# Side-chain replacements in a minibinder against acyl-CoA thioesterase

Target, acyl-CoA thioesterase: MSPVNDLDTALPDGRQPALRVMPMPADLNPAGDVFGGWIMAMVDIAGAIPARRRAKSRVATVAVNSFVFKQPVSVGDLVSFYADVVSLGRTSVTVDVEVYAERDPENPVVVKVTEARLTYVALDDKGRKRPIPAE

Starting minibinder, 73 residues: HERYSDDDAIYVAQAFAASSARNVAADDEPATFHVKFSDRFTQDAVLRLDDDGRLELTVTIRRDGKTRIYIFR

This is the structural model for those sequences.
Amino acid sequence: MSPVNDLDTALPDGRQPALRVMPMPADLNPAGDVFGGWIMAMVDIAGAIPARRRAKSRVATVAVNSFVFKQPVSVGDLVSFYADVVSLGRTSVTVDVEVYAERDPENPVVVKVTEARLTYVALDDKGRKRPIPAE
Amino acid sequence: HERYSDDDAIYVAQAFAASSARNVAADDEPATFHVKFSDRFTQDAVLRLDDDGRLELTVTIRRDGKTRIYIFR
């Protein structure tokens, strides 16, 4: 089942995206859809932004707890990635990432394309795990 | 519209593995990745150091009731 317009939504009100990008033609698969690897790479980068800010250090991805493809992304879409810290461990930061595509600038439609949860660990200058600082 | 292939899933697992490789090599703890492409198509991947100290990625694809395992070193 591939709903058309059933997944229409709005961008998160009052939040700034971690990333906002348009895919390039080189990012397409042969069918003209944006390659899923591109989405994954952007999600990983987007999640790392609030993770590194909270950790006050470099971070590395240690888990993709979940990653759900909901809708494909096409060339011409404006893709926005929203990332929020949802939990902390001793050396880790877990982030939720939501991805929206805005398409058809003449008749704007916003769809949710991906949901993900990722876990990053904080690293010191020598690449070793470090505790997350208190706020 | 477009369905993802097993090759797409392997590429996605390899991209996440590349992001985690330095930490796994340094800290010797596995990185794990779970991705759902659809209700009938999921993958789990684990990047770890093998007994020889080389990075090894194991990708398990579950699709339409079948399971396939791919190992990359």

The starting binder met the site mainly through its first strand and first helix. The strand paired with the backbone of target Val62, Val64 and Phe67. The helix lay across target Phe35, Gly37, Met40 and Asp44 and reached toward the target loop carrying Lys129. All structures and outcomes described here came from prediction, and none was measured.

## 1. Arg3Pro

Arg3Pro left the modelled interface about as good as before. In the binder's opening loop, arginine had no consistent partner, whereas proline rested against target Pro72 and made a backbone hydrogen bond to target Asn29. These contacts brought no clear advantage, and the starting design remained the current lead.

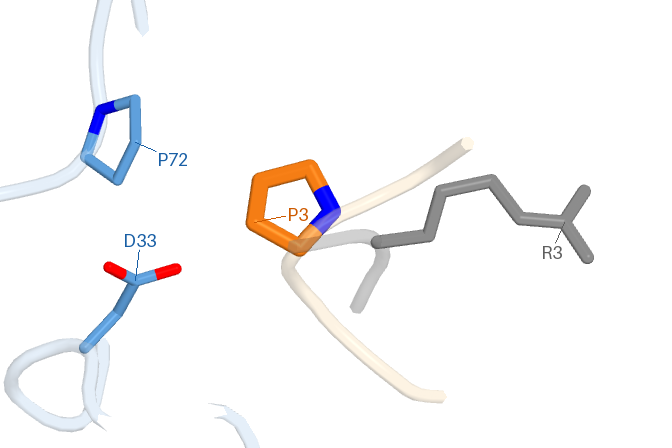
Arg3Pro near target Asp33 and Pro72, with the old side chain gray, the new one orange and target residues blue. Here and below, any dashes link polar atoms that lie close in one sampled model; the text goes by what most predictions agree on, which may be fewer bonds.

## 2. Val35Lys

With Val35Lys, the modelled interface deteriorated sharply. This strand valine had lain against target Phe67 and Phe69, and the lysine design could not be placed reliably on the target. A charged group is probably costly to bury between aromatic rings. Valine was retained.

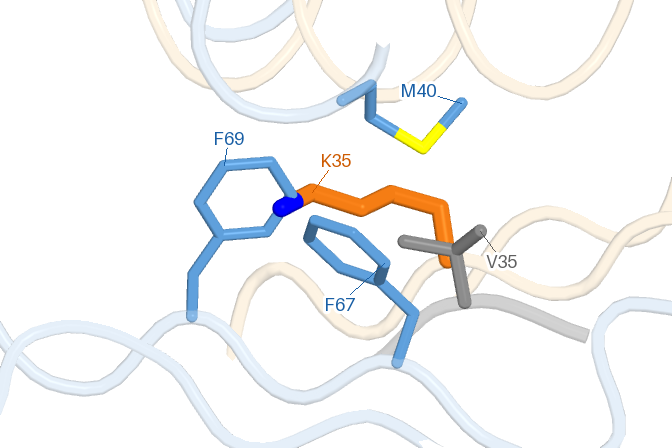
Val35Lys laid onto the earlier design's pose, beside target Met40, Phe67 and Phe69.

## 3. Phe33Arg

Phe33Arg made the modelled interaction much weaker. Phenylalanine, on the same face of the binder strand as Val35, had covered target Val64. Arginine yielded no dependable arrangement of the complex, plausibly because a long, charged side chain suits this nonpolar spot poorly. The replacement was dropped.

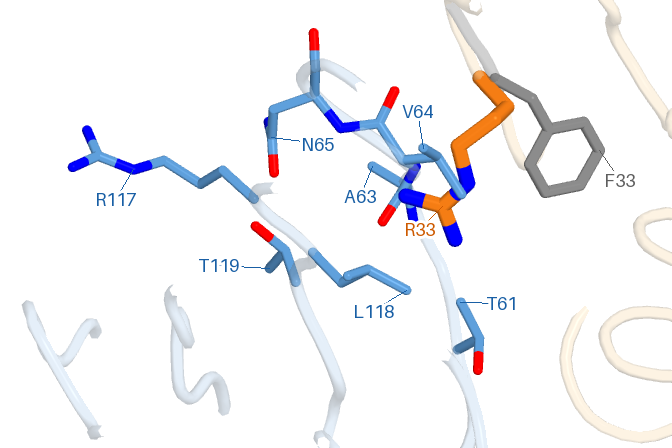
Phe33Arg superimposed on the earlier design's pose, near target Thr61, Ala63, Val64 and Leu118.

## 4. Phe33Leu

The modelled interface improved with Phe33Leu, and this design became the current lead. Leucine preserved the contact with target Val64. In the binder helix, Val12 gained target Gly36 and Phe69, while Phe16 exchanged target Met40 and Phe67 for Thr61. A smaller hydrophobic side chain on the strand may have let the helix settle differently.

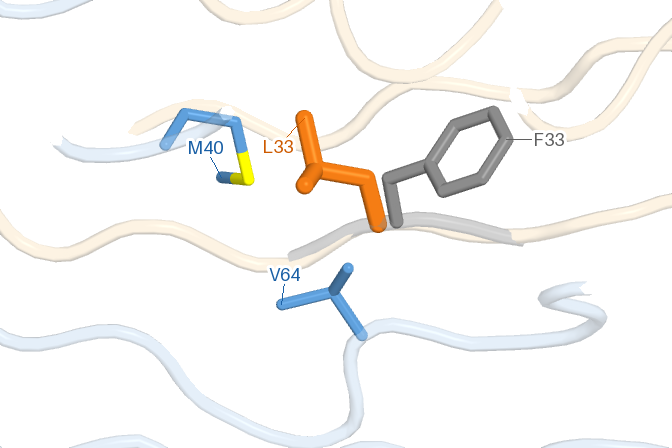
Phe33Leu beside target Met40 and Val64.

## 5. Thr32Leu and Leu33Trp

Together, Thr32Leu and Leu33Trp greatly weakened the modelled interaction, and neither was kept. Binder Thr32 had paired with the backbone of target Val62 and Val64, and binder Leu33 had touched the latter. The new design had no trustworthy placement. Tryptophan may have been too bulky, but its effect could not be separated from that of losing threonine, a good strand former.

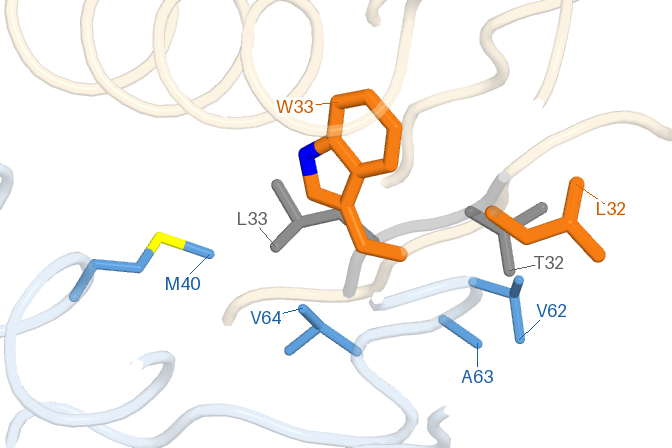
Thr32Leu and Leu33Trp with target Met40, Val62, Ala63 and Val64.

## 6. Ala15Val

Ala15Val strengthened the modelled interaction and was carried forward. Alanine in the binder helix had only grazed target Gly37 and Met40, while valine nestled against both and reached target Ala41. Its added methyl groups probably filled spare room against the target helix, where glycine leaves a shallow hollow.

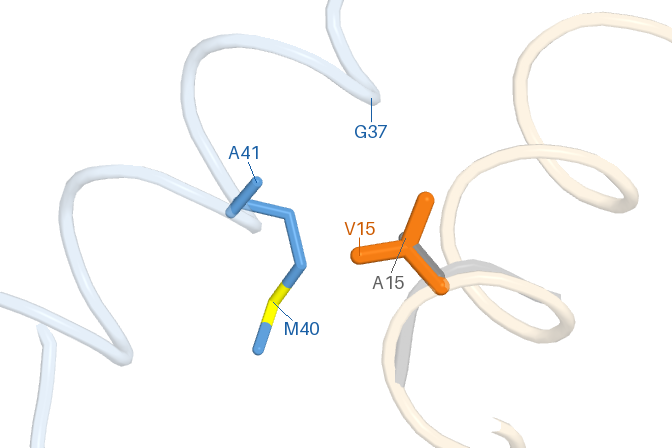
Ala15Val facing target Gly37, Met40 and Ala41.

## 7. Asp27Asn

After Asp27Asn, the modelled interface improved, giving a new current lead. At the end of the binder helix, a salt bridge to target Lys129 gave way to a hydrogen bond with the backbone of target Gly127. Binder Asn23 also lost contact with target Ala60. Unlike aspartate, asparagine can donate hydrogen bonds, which may suit the backbone of this target loop.

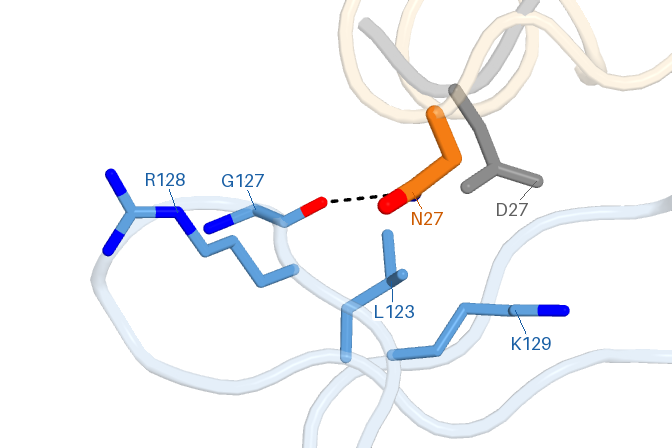
Asp27Asn among target Leu123, Gly127, Arg128 and Lys129.

## 8. Arg3Pro

Made on the updated lead, Arg3Pro strengthened the modelled interaction and was kept. Here arginine had formed a salt bridge with target Asp33 and touched target Pro72. Proline retained only the latter contact, while binder Asp8 gained a hydrogen bond to the backbone of target Gly36. The contrast with design 1 suggests that a replacement's value can depend on the surrounding sequence.

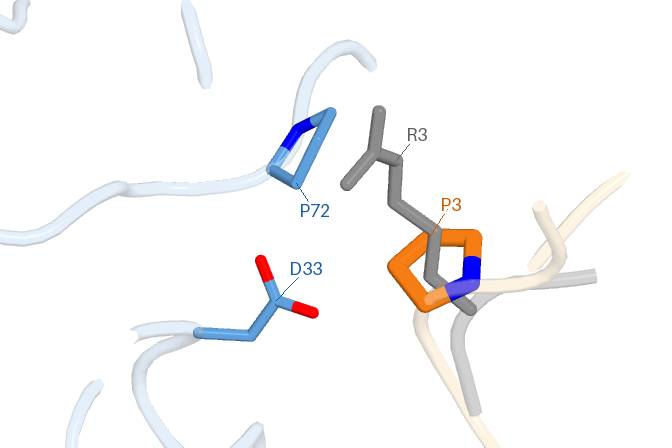
Arg3Pro alongside target Asp33 and Pro72.

## 9. Ser20Gln

Ser20Gln caused a large deterioration in the modelled interface. Glutamine kept serine's hydrogen bond to the backbone of target Thr61 and added further bonding and packing with that residue. Elsewhere, however, binder Tyr4 and Asp8 lost target Gly36, and binder Val15 lost target Met40. The longer side chain may have levered the helix out of position, so a local gain came at a wider cost. Serine stayed.

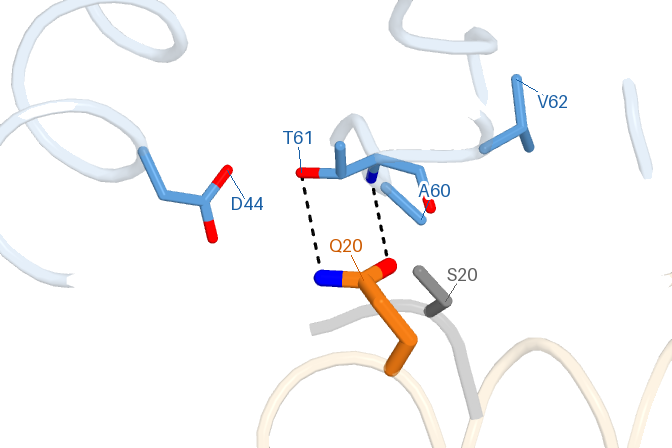
Ser20Gln near target Asp44, Ala60, Thr61 and Val62.

## 10. Tyr11Gly and Asn23Ala

The modelled interaction got stronger with Tyr11Gly and Asn23Ala, and both helix replacements entered the current lead. Glycine only brushed target Phe35 and Gly37, which tyrosine had covered, and position 23 switched from target Val121 to Leu123. Binder Asp8, Phe16 and Ala26 gained contacts with target Phe35, Ala63 and Gly127, respectively. Smaller side chains perhaps allowed a closer fit, although neither replacement can be credited alone.

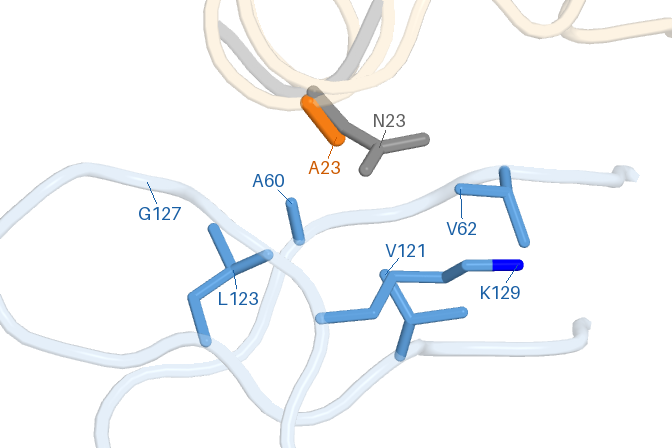
Asn23Ala with target Ala60, Val62, Val121 and Leu123.

## 11. Val12Ile

Val12Ile made little difference to the modelled interface and was not adopted. Both side chains reached from the helix to target Gly36, Met40 and Phe69. Binder Phe16 picked up target Val62, while binder Lys36 lost target Val68. The extra carbon seemed to be tolerated without benefit.

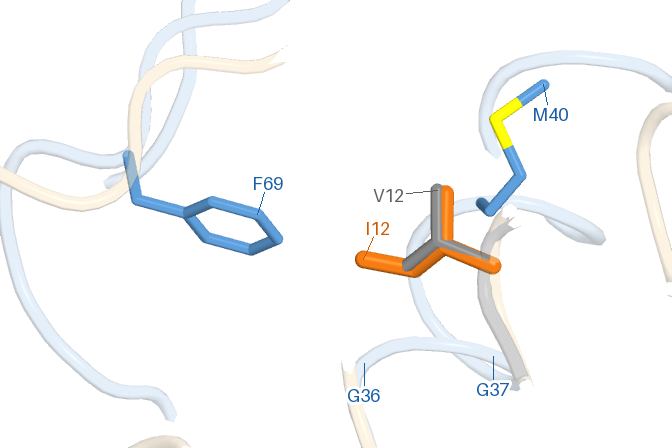
Val12Ile beside target Gly36, Gly37, Met40 and Phe69.

## 12. Ala31Met

With Ala31Met, the modelled interaction became far weaker, and alanine was retained. Either residue at this strand position touched target Val62, and binder Asn27 merely shifted its packing from target Arg128 to Lys129. Crowding is possible, but the contacts do not explain so large a loss.

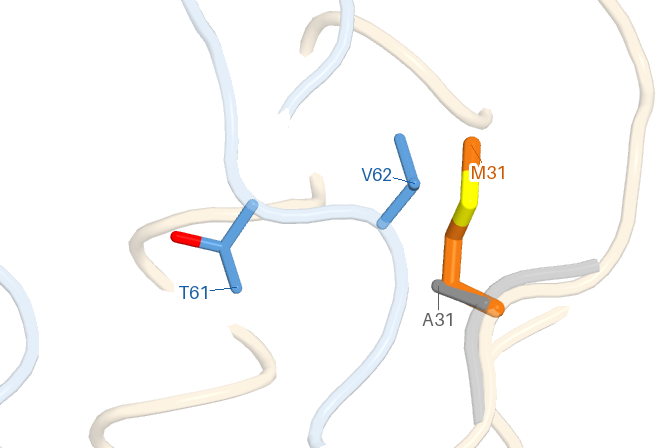
Ala31Met next to target Thr61 and Val62.

## 13. Pro3Val

The modelled interaction held steady with Pro3Val. Valine lay against target Asp33 and Pro72, as proline did in the current lead, but lacked its backbone hydrogen bond to target Asn29. Binder His1 and Asp8 also lost contacts nearby. Proline stayed, although its ring did not appear essential to this loop.

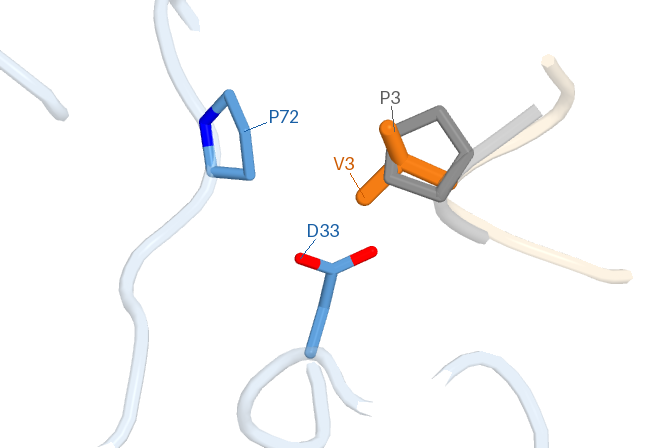
Pro3Val near target Asp33 and Pro72.

## 14. Ala31Leu

Ala31Leu made the modelled interface deteriorate severely and was discarded. Leucine reached target Thr61 as well as Val62, and binder Phe16 gained target Met40, Asp44 and Leu118. Meanwhile, binder His1 and Pro3 lost target Asp33, and binder Asp8 lost its hydrogen bond to target Asn29. Taken with the methionine result, this suggests that bulk at position 31 disturbs how the binder sits.

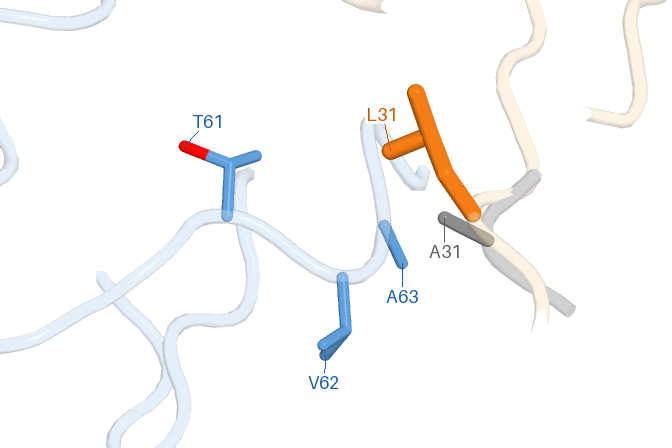
Ala31Leu alongside target Thr61, Val62 and Ala63.

## 15. Thr42Ser

Thr42Ser left the modelled interaction essentially unchanged. On the binder's second strand, neither residue had a lasting contact with the target, which probably explains why removing a methyl group mattered so little. The current lead stood.

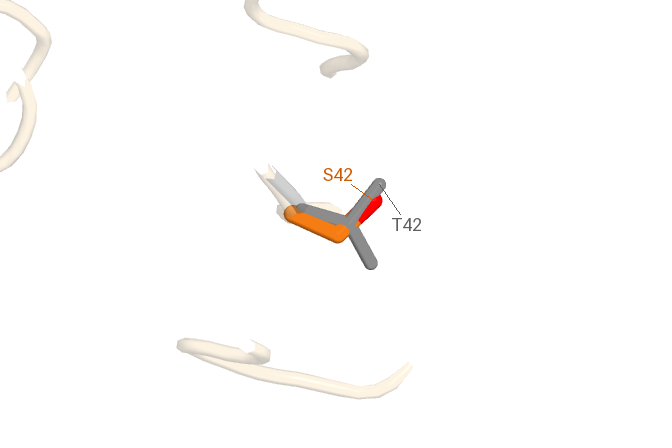
Thr42Ser, with no target residue near enough to be drawn.

## 16. His1Lys and Arg22Gln

Combining His1Lys with Arg22Gln had no appreciable effect on the modelled interface. The binder's first residue lost its hydrogen bond to target Asp33. In the helix, glutamine replaced a like-charge encounter with target Arg58 by a hydrogen bond, but gave up arginine's contacts with target Asp125 and Gly127. Gains and losses may have cancelled, and neither replacement was kept.

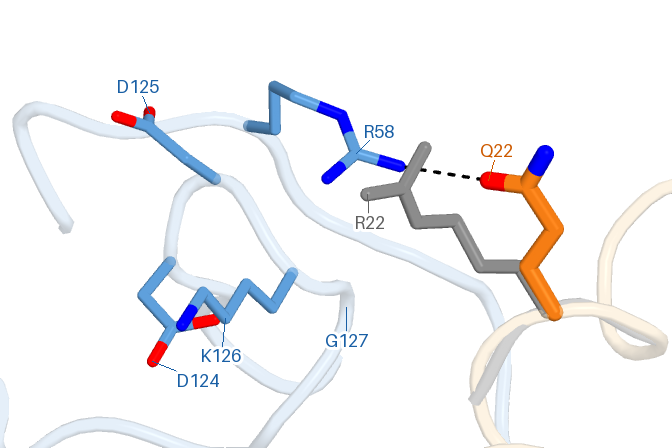
Arg22Gln near target Arg58, Asp125 and Gly127.

## 17. Phe37Leu

After Phe37Leu, the modelled interaction was about as strong as before. Leucine maintained the strand's contact with target Phe69, and binder Phe16 gained target Val62. Nonpolar contact seemed sufficient here without an aromatic ring, but the current lead kept phenylalanine.

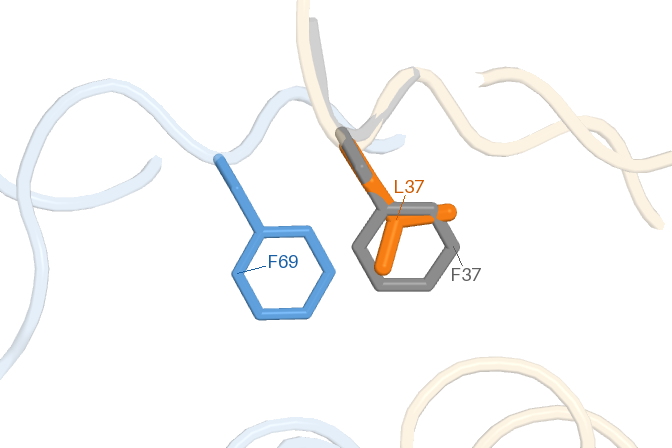
Phe37Leu beside target Phe69.

## The final design and what the predictions favor

The best design overall was design 10: HEPYSDDDAIGVAQVFAASSARAVAANDEPATLHVKFSDRFTQDAVLRLDDDGRLELTVTIRRDGKTRIYIFR

It carried Arg3Pro, Tyr11Gly, Ala15Val, Asn23Ala, Asp27Asn and Phe33Leu. Its modelled interface was greatly improved over the start and was predicted with confidence.

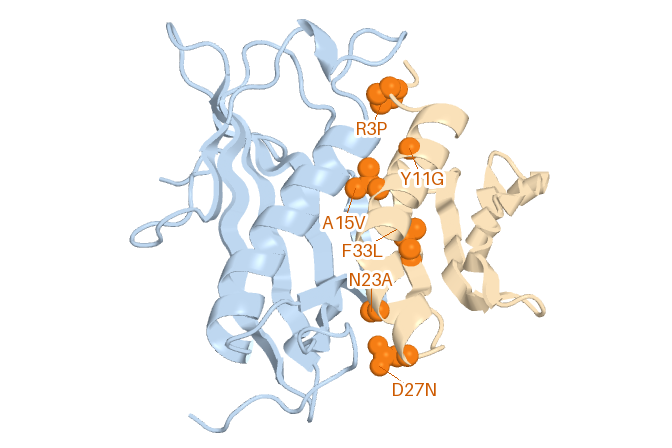
The whole final complex, with the target pale blue, the binder pale orange and side chains that differ from the start as orange spheres.

The predictions favor a binder strand whose residues 32, 34 and 36 pair with the target backbone between Val62 and Phe69. The neighboring binder side chains do best when nonpolar and suitably sized: alanine at 31, leucine at 33, valine at 35, and phenylalanine or leucine at 37.

Along the binder helix, they favor valine or isoleucine at 12 and valine at 15 against target Met40, with binder Phe16 over the target strand. Serines at 19 and 20 supply hydrogen bonds to target Asp44 and Thr61, and small residues at 11 and 23 are favored as a pair. Near target Gly127 and Lys129, binder position 27 prefers asparagine to aspartate, while binder Glu29 provides a salt bridge. At position 3, proline or valine suits target Pro72.

The predictions argue against positive charge at binder positions 33 and 35, bulky side chains at 31 and a long one at 20, even when the larger residue adds contacts of its own.